Client: Which surface of the target, methyltransferase-like protein 9 from Panheteroptera, does the binder cover?

Consultant: An exposed strand and the helices and loops beside it. The structures here are computed, and so is every verdict on binding; nothing is measured.

Client: The target sequence is MAEVDTWFKRQYDMISCLNVLDRCDKPVSLLRQIKAALKPNAKAIIAIVLPFKPYVETGTKDNKPSEELPITGKYFEDQVTSVIEDVLEVEGFKVEAWTRLPYLCQGDLNQAYYWLHDAVFVVSLNKSLGQ

The starting minibinder, our first baseline, is DDDRDRYIYFFFDIKNRRLYFYIDDDDGGLFRYDLDTEEIELLDEVRDDDGDPIRNIGILGMQDDDDLDIILFTDDGPIVLHFH

A model of the two together, with the target as the first chain:
């Protein structure tokens, strides 16, 4: 059984991390846990809303995470490049593919739906000698 | 009324040909769609301590064979779910 603090001691065929990194207290630690919990040939799907605006509800008065992802860039595409180069590759992932996915949310004032913009990344472990 | 925005989160289990999705309203919860039988099953209503739908979540889904482990990141803390 998975537990919040120990789930990554098990290995998984696939991990999906959907809109977690901007709301969890330790997103760098979470990425490392995902890396540790992937079987060698498994993949993970990581979705994040950009522009990146981290917000943690629990524990602190300023709602700031204990760890910050070093995402930079003014526009969506700049931030995508930063996520790949400054976050995912630094943490040892290989980005296999990415896409912009309009995130559909339901509206209510004669407008059925609104669009948000996720960047969705398919990643694998970046192989190194001596795993 | 902007307070009634609804979000739908989904991910695939390609190996088992299942789509999982979460709907955060009164009729919502965590659902499984079986691509072969085309049946939708409610797995869990996912309610807070007051019995209300949980909005504004993150989903960490972890798949191994037929098992699905989920940690929902909510404003009131994590919720751990397991399905077979």
């Amino acid at each position: 059984m998975a537990e919040v603090d120990t789930w990554f001691k098990r290995q998984y065929d696939m991990i999906s991390c959907l809109n977690v990194l901007d709301r969890c207290d330790k997103p760098v630690s979470l990425l490392r846990q995902i890396k540790a919990a992937l079987k060698p040939n498994a993949k993970a799907i990581i979705a994040i809303v950009l522009p990146f605006k981290p917000y943690v509800e629990t524990g602190t008065k300023d709602n700031k995470p204990s760890e910050e992802l070093p995402i930079t860039g003014k526009y969506f595409e700049d931030q995508v490049t930063s996520v790949i180069e400054d976050v995912l590759e630094v943490e040892g992932f290989k980005v296999e593919a990415w896409t912009r996915l309009p995130y559909l949310c339901q509206g209510d004032l004669n407008q059925a739906y609104y669009w948000l913009h996720d960047a969705v990344f398919v990643v694998s472990l970046n192989k190194s000698l001596g795993q | 009324d902007d307070d009634r925005d609804r979000y739908i989160y989904f991910f695939f289990d390609i190996k088992n040909r299942r789509l999982y999705f979460y709907i955060d309203d009164d009729d919502g919860g965590l659902f499984r769609y079986d691509l072969d039988t085309e049946e939708i099953e409610l797995l869990d209503e996912v309610r807070d301590d007051d019995g209300d739908p949980i909005r504004n979540i993150g989903i960490l889904g972890m798949q191994d064979d037929d098992d699905l482990d989920i940690i929902l990141f909510t404003d009131d803390g994590p919720i751990v779910l397991h399905f077979h």

Every substitution is in the binder, and the partners I name are the target's. What about R4D, Y9M and T74W? R4 forms a salt bridge with D108, Y9 grazes N19, and T74 has no steady partner.

Consultant: This mutant is predicted to bind worse. M9 packs against N19 and W74 brushes R23, but the salt bridge disappears, which may outweigh those gains.

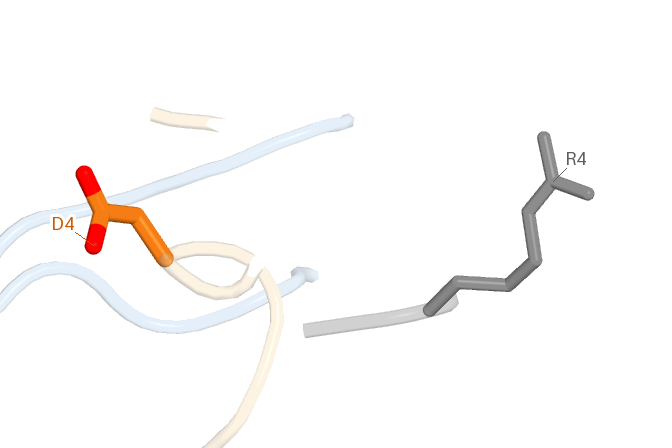
R4D, with the old binder overlaid on the new pose and no target residue within range; close-ups show old side chains gray, new ones orange and target residues blue. Only one of the repeated predictions is pictured each time, with dashes for its possible hydrogen bonds; the description keeps to bonds found in a majority of the models.

Client: And G58S, I59V and Q63L? G58 skims L18, N19 and V20. I59 pairs backbones with L18, as Q63 does with D13 and M14.

Consultant: They are predicted to be very damaging. No reliable pose emerges, perhaps because all three alter the binder strand that pairs with the target.

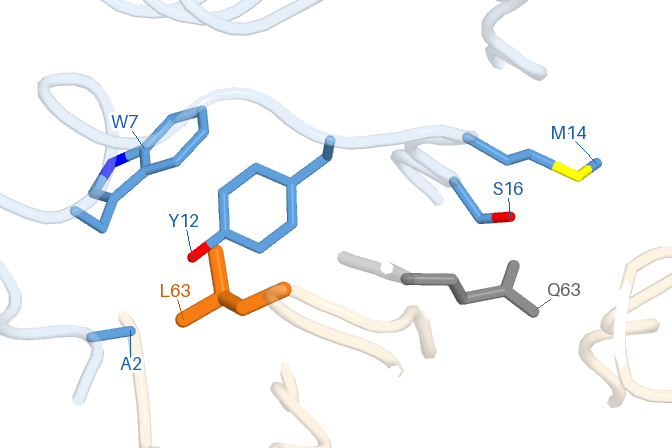
Q63L overlaid on the baseline pose, near target Y12 and M14.

Client: Take D1E, R6E and M62E. D1 is free, R6 hydrogen-bonds to Q106, and M62 nestles against W7, Y12 and I15.

Consultant: Binding is predicted to be far worse, with no dependable placement. Burying a charge in that hydrophobic patch is a plausible cause.

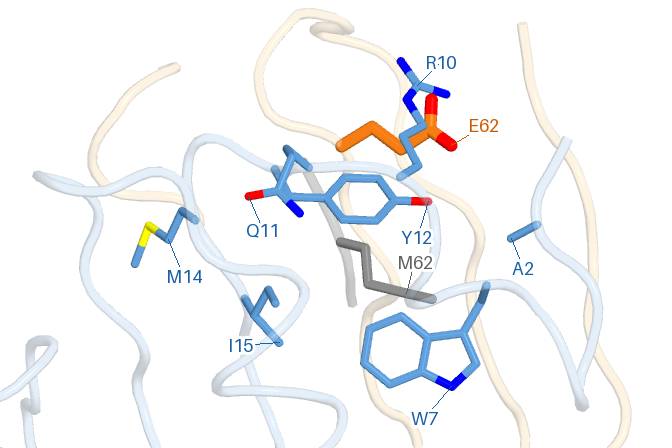
M62E overlaid on the baseline pose, near target W7, Y12 and I15.

Client: Suppose R6D and M62L change those same contacts, alongside L60T, where L60 rests on W7 and C17?

Consultant: That is predicted to be very harmful. L62 keeps all three partners, but T60 loses W7, and D6 gives up Q106 and only brushes Y114. Threonine may be too small to cover the tryptophan.

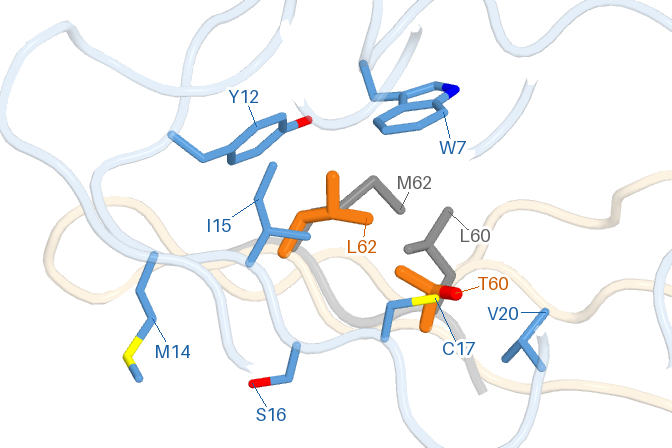
L60T and M62L beside target W7, Y12, I15 and C17.

Client: What of L60Y, G61L and D69W? L60 covers W7 and C17, G61 pairs backbones with S16, and D69 has a salt bridge to R10 and a hydrogen bond to Y12.

Consultant: The mutant is predicted to bind much worse, and its position is unresolved. Three bulkier residues may crowd the interface, and tryptophan cannot supply the aspartate's charge.

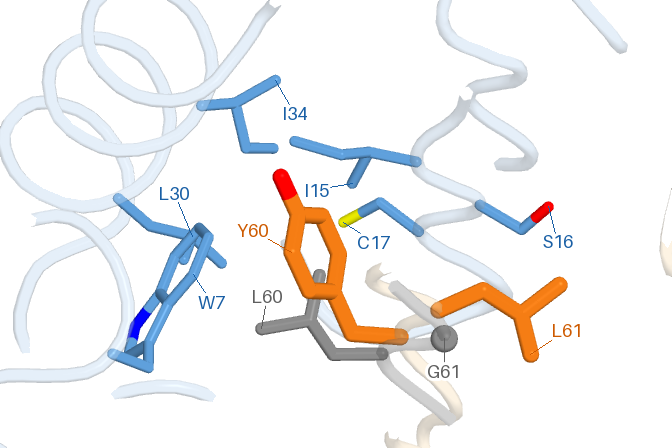
L60Y and G61L overlaid on the baseline pose, near target W7, S16 and C17.

Client: How about D2S, G61A and P78N? D2 has no steady partner, G61 bonds to S16, and P78 leans on V4.

Consultant: Together they are predicted to be helpful, and all three enter the baseline. A61 keeps the backbone bond, S2 stays free, N78 only grazes V4, and binder F11 leaves S16. These contacts don't explain the gain, though alanine generally suits a strand better than glycine.

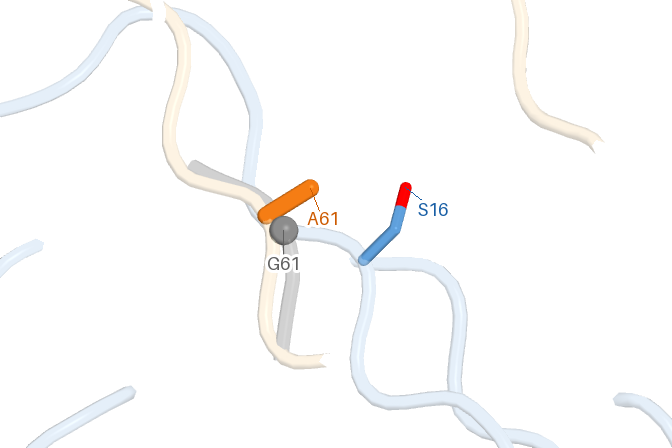
G61A beside target S16.

Client: On that baseline, what do K15R, F73K and T74V do? K15 grazes D13, F73 packs against V20 and C24, and T74 brushes R23.

Consultant: They are predicted to be highly damaging. R15 gains a salt bridge to D13, but the pose moves, K73 loses C24, and binder D75 loses its bridge to R23. Lysine is probably a poor replacement for the ring there.

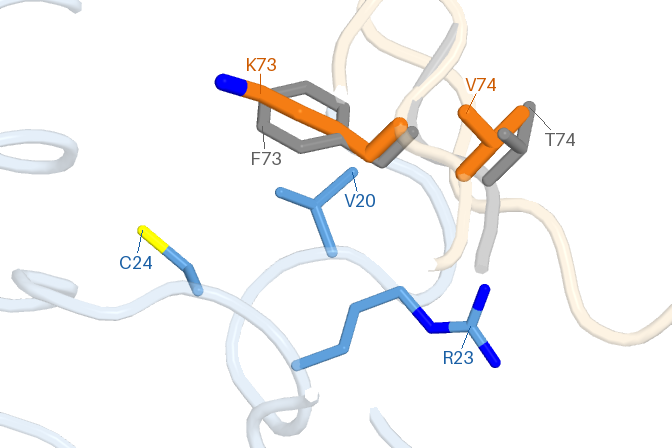
F73K and T74V beside target V20, R23 and C24.

Client: Consider I59F, D64S and V80S. I59 pairs with and packs on L18, D64 bridges to R10 and K39, and V80 grazes V4.

Consultant: This one is predicted to bind far worse. F59 keeps L18, and S80 touches nothing steadily. S64 bonds to the Q11 backbone but forfeits both salt bridges, a likely cost.

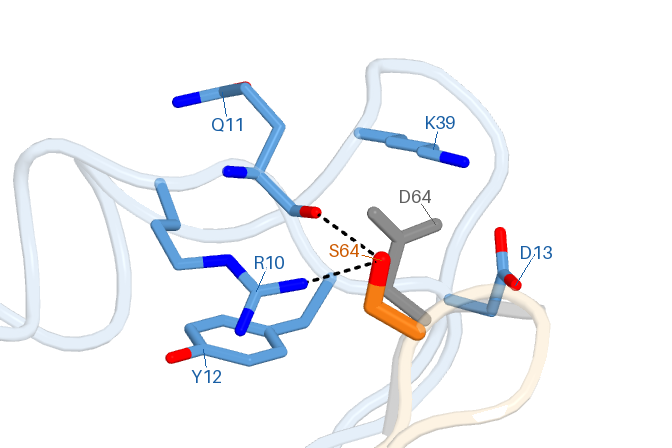
D64S among target R10, Q11, Y12 and K39.

Client: And G58L, Q63I and H82W? G58 skims L18 to V20 and R23, Q63 pairs with D13 and M14, and H82 brushes M1 and A2.

Consultant: The set is predicted to be severely harmful, leaving no credible pose. Bulky hydrophobic residues at both ends of the pairing strand may disrupt its fit.

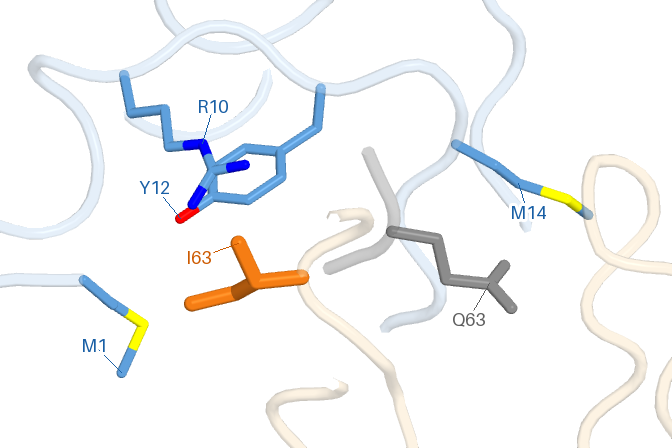
Q63I overlaid on the baseline pose, near target R10, Y12 and M14.

Client: What happens with I59A, D69N and D75K? I59 sits on L18, D69 binds R10 and Y12, and D75 bridges to R23 near E57.

Consultant: Much worse binding is predicted, without a trustworthy pose. Trimming the packing on L18 while removing two salt bridges may be too much at once.

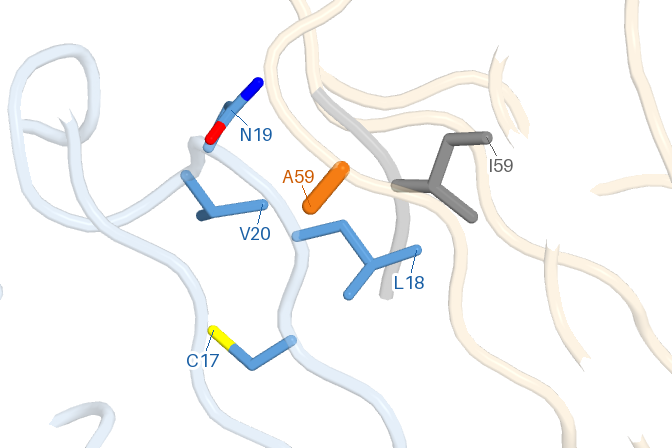
I59A overlaid on the baseline pose, near target L18 and V20.

Client: What if D75K comes with I57V and I59L? I57 lightly touches N19 and R23; the other two start as before.

Consultant: That combination is predicted to be tolerated, with no real change, so the baseline stays. L59 holds L18, the V57 backbone bonds to R23, and binder Y9 gains L18. K75 loses the salt bridge but also ends the like-charge pairing with E57, which may compensate.

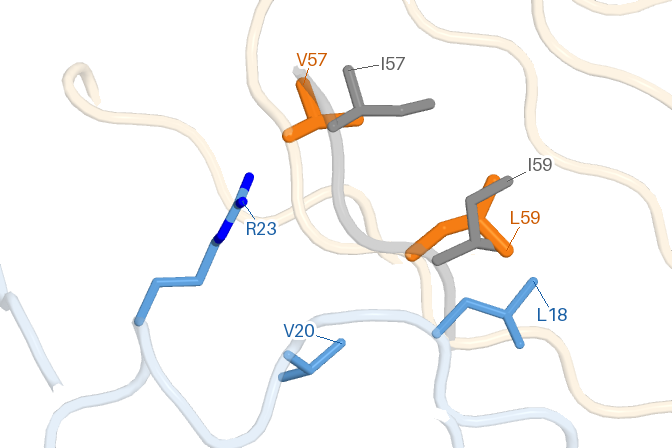
I59L and I57V beside target L18, V20 and R23.

Client: How do D5N, Y9H and D65N fare? D5 rests on Q106, Y9 grazes N19, and the D65 backbone bonds to D13.

Consultant: They are predicted to be harmful. None keeps a steady contact, and the binder shifts, parting I59 from target L18 and L60 from target W7. Why such mild changes move it is unclear.

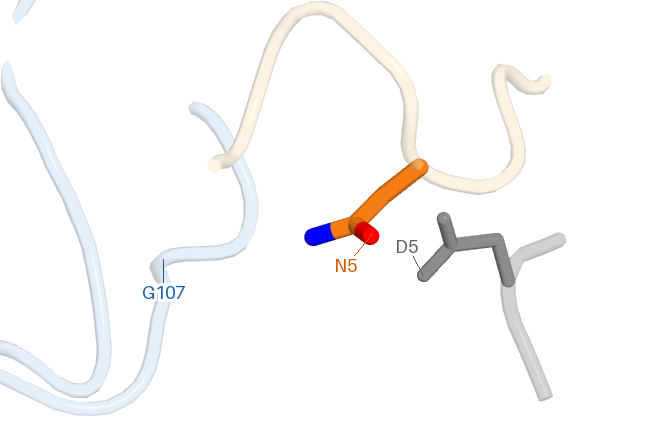
D5N near target G107, with the old binder overlaid on the new pose.

Client: What about F11V, D64E and D65H? F11 packs against L18, D64 bridges to R10 and K39, and D65 bonds to D13.

Consultant: The mutant is predicted to bind far worse and finds no convincing pose. Glutamate keeps the charge, so its extra length could matter, as could the smaller valine or the histidine.

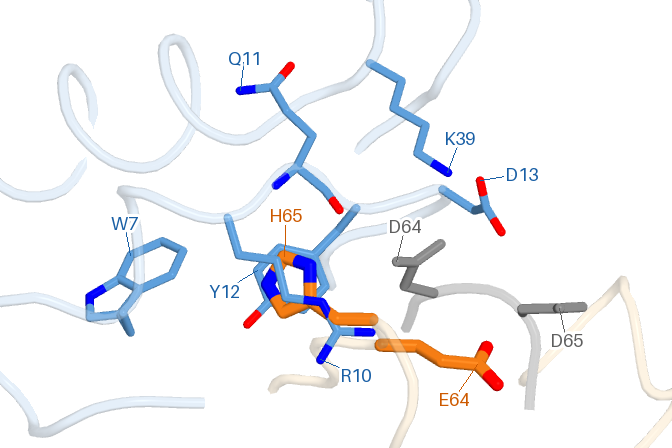
D64E and D65H overlaid on the baseline pose, near target R10, D13 and K39.

Client: And G58E, M62S and Q63R? G58 skims the L18 region, M62 covers W7, Y12 and I15, and Q63 pairs with D13 and M14.

Consultant: These are predicted to be damaging. E58 packs on V20 and R23, and R63 bridges to D13, but S62 retains only Y12. The pose shifts and binder I59 unpairs from L18, so the new contacts apparently cannot replace the old fit.

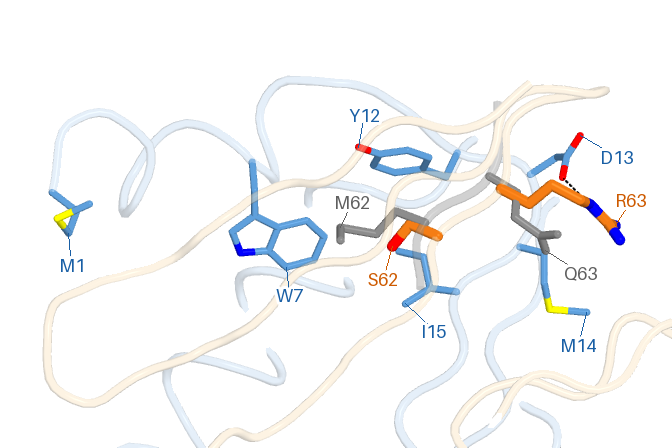
M62S and Q63R beside target W7, Y12, D13 and I15.

Client: Take N56E, G58Y and Q63L. The N56 backbone bonds to R23, G58 lies near V20, and Q63 pairs with D13 and M14.

Consultant: Far worse binding is predicted. E56 loses R23, Y58 just brushes V20, and L63 moves onto R10 and Y12. Binder I59 also loses its bond to L18, suggesting that the strand slips out of alignment.

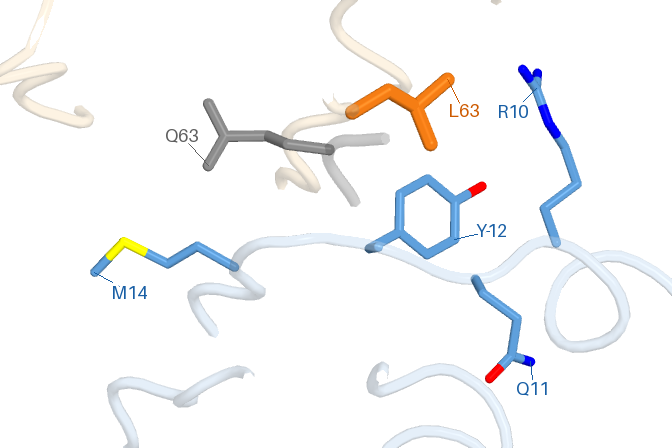
Q63L beside target R10, Y12 and M14.

Client: How about F12L, I59N and D64N? F12 grazes M14, I59 sits on L18, and D64 has its two salt bridges.

Consultant: They are predicted to be very harmful. L12 and N59 keep their partners, while N64 trades the bridges for bonds to the Q11 and D13 backbone. That again suggests the charge matters, although a polar residue against L18 may hurt too.

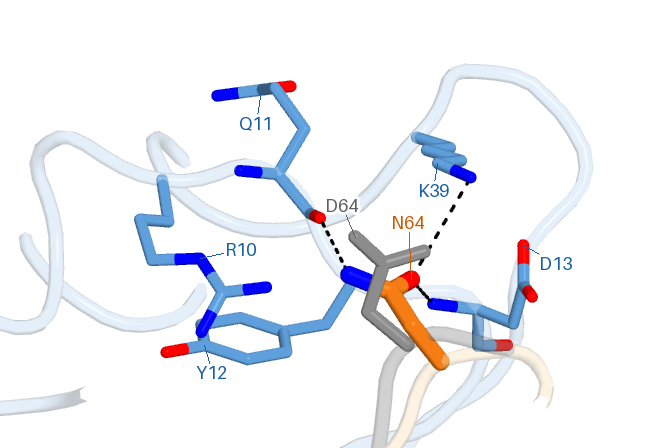
D64N among target R10, Q11, D13 and K39.

Client: And Y7P, Y9Q and D65G? Both tyrosines graze N19, and the D65 backbone bonds to D13.

Consultant: This mutant is predicted to bind better and becomes the baseline. Q9 hydrogen-bonds to N19, G65 keeps its backbone bond, and P7 has no steady partner. Binder D5 gains a bond to Y114, and binder R6 a bridge to D22. These polar contacts may help, as may removing an acid near D13, but no substitution is isolated.

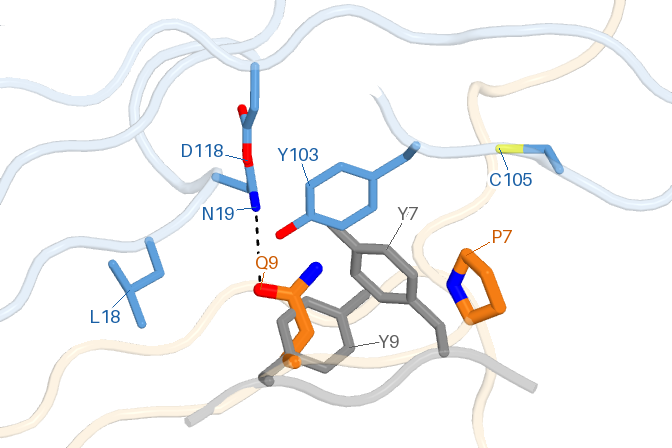
Y7P and Y9Q near target L18, N19 and Y103.

Client: Which design comes out best?

Consultant: That one, carrying D2S, Y7P, Y9Q, G61A, D65G and P78N. It is predicted to bind far better than the start.

Its sequence is DSDRDRPIQFFFDIKNRRLYFYIDDDDGGLFRYDLDTEEIELLDEVRDDDGDPIRNIGILAMQDGDDLDIILFTDDGNIVLHFH

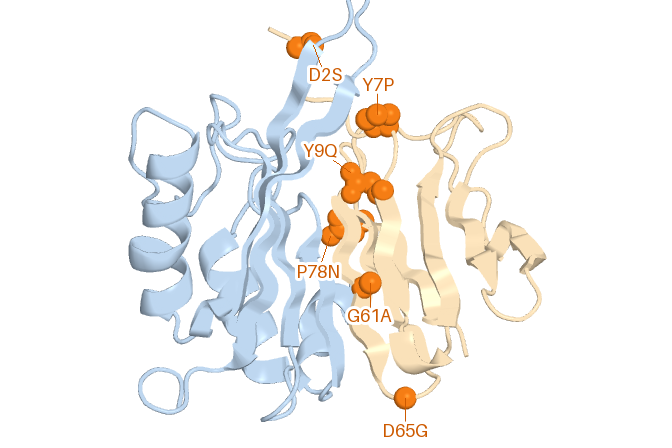
The final complex, with the target pale blue, the binder pale orange and changed side chains as orange spheres.

Client: So what does this target want?

Consultant: The predictions favor binder residues 59 to 63 pairing backbones with target D13 to L18. They favor hydrophobic side chains around that strand: binder F11 and I59 on target L18, binder L60, M62 and I71 on target W7, and binder F73 on target V20 and C24. Binder aspartates 64, 67 and 69 meet target R10, with 64 also reaching K39. Glutamine at binder 9 suits target N19.

They favor keeping binder 58 glycine, 61 small and 63 glutamine, and avoiding polar residues at 60, 62 or 73, or any replacement of D64. Since the substitutions come in threes, each single-position preference remains an inference.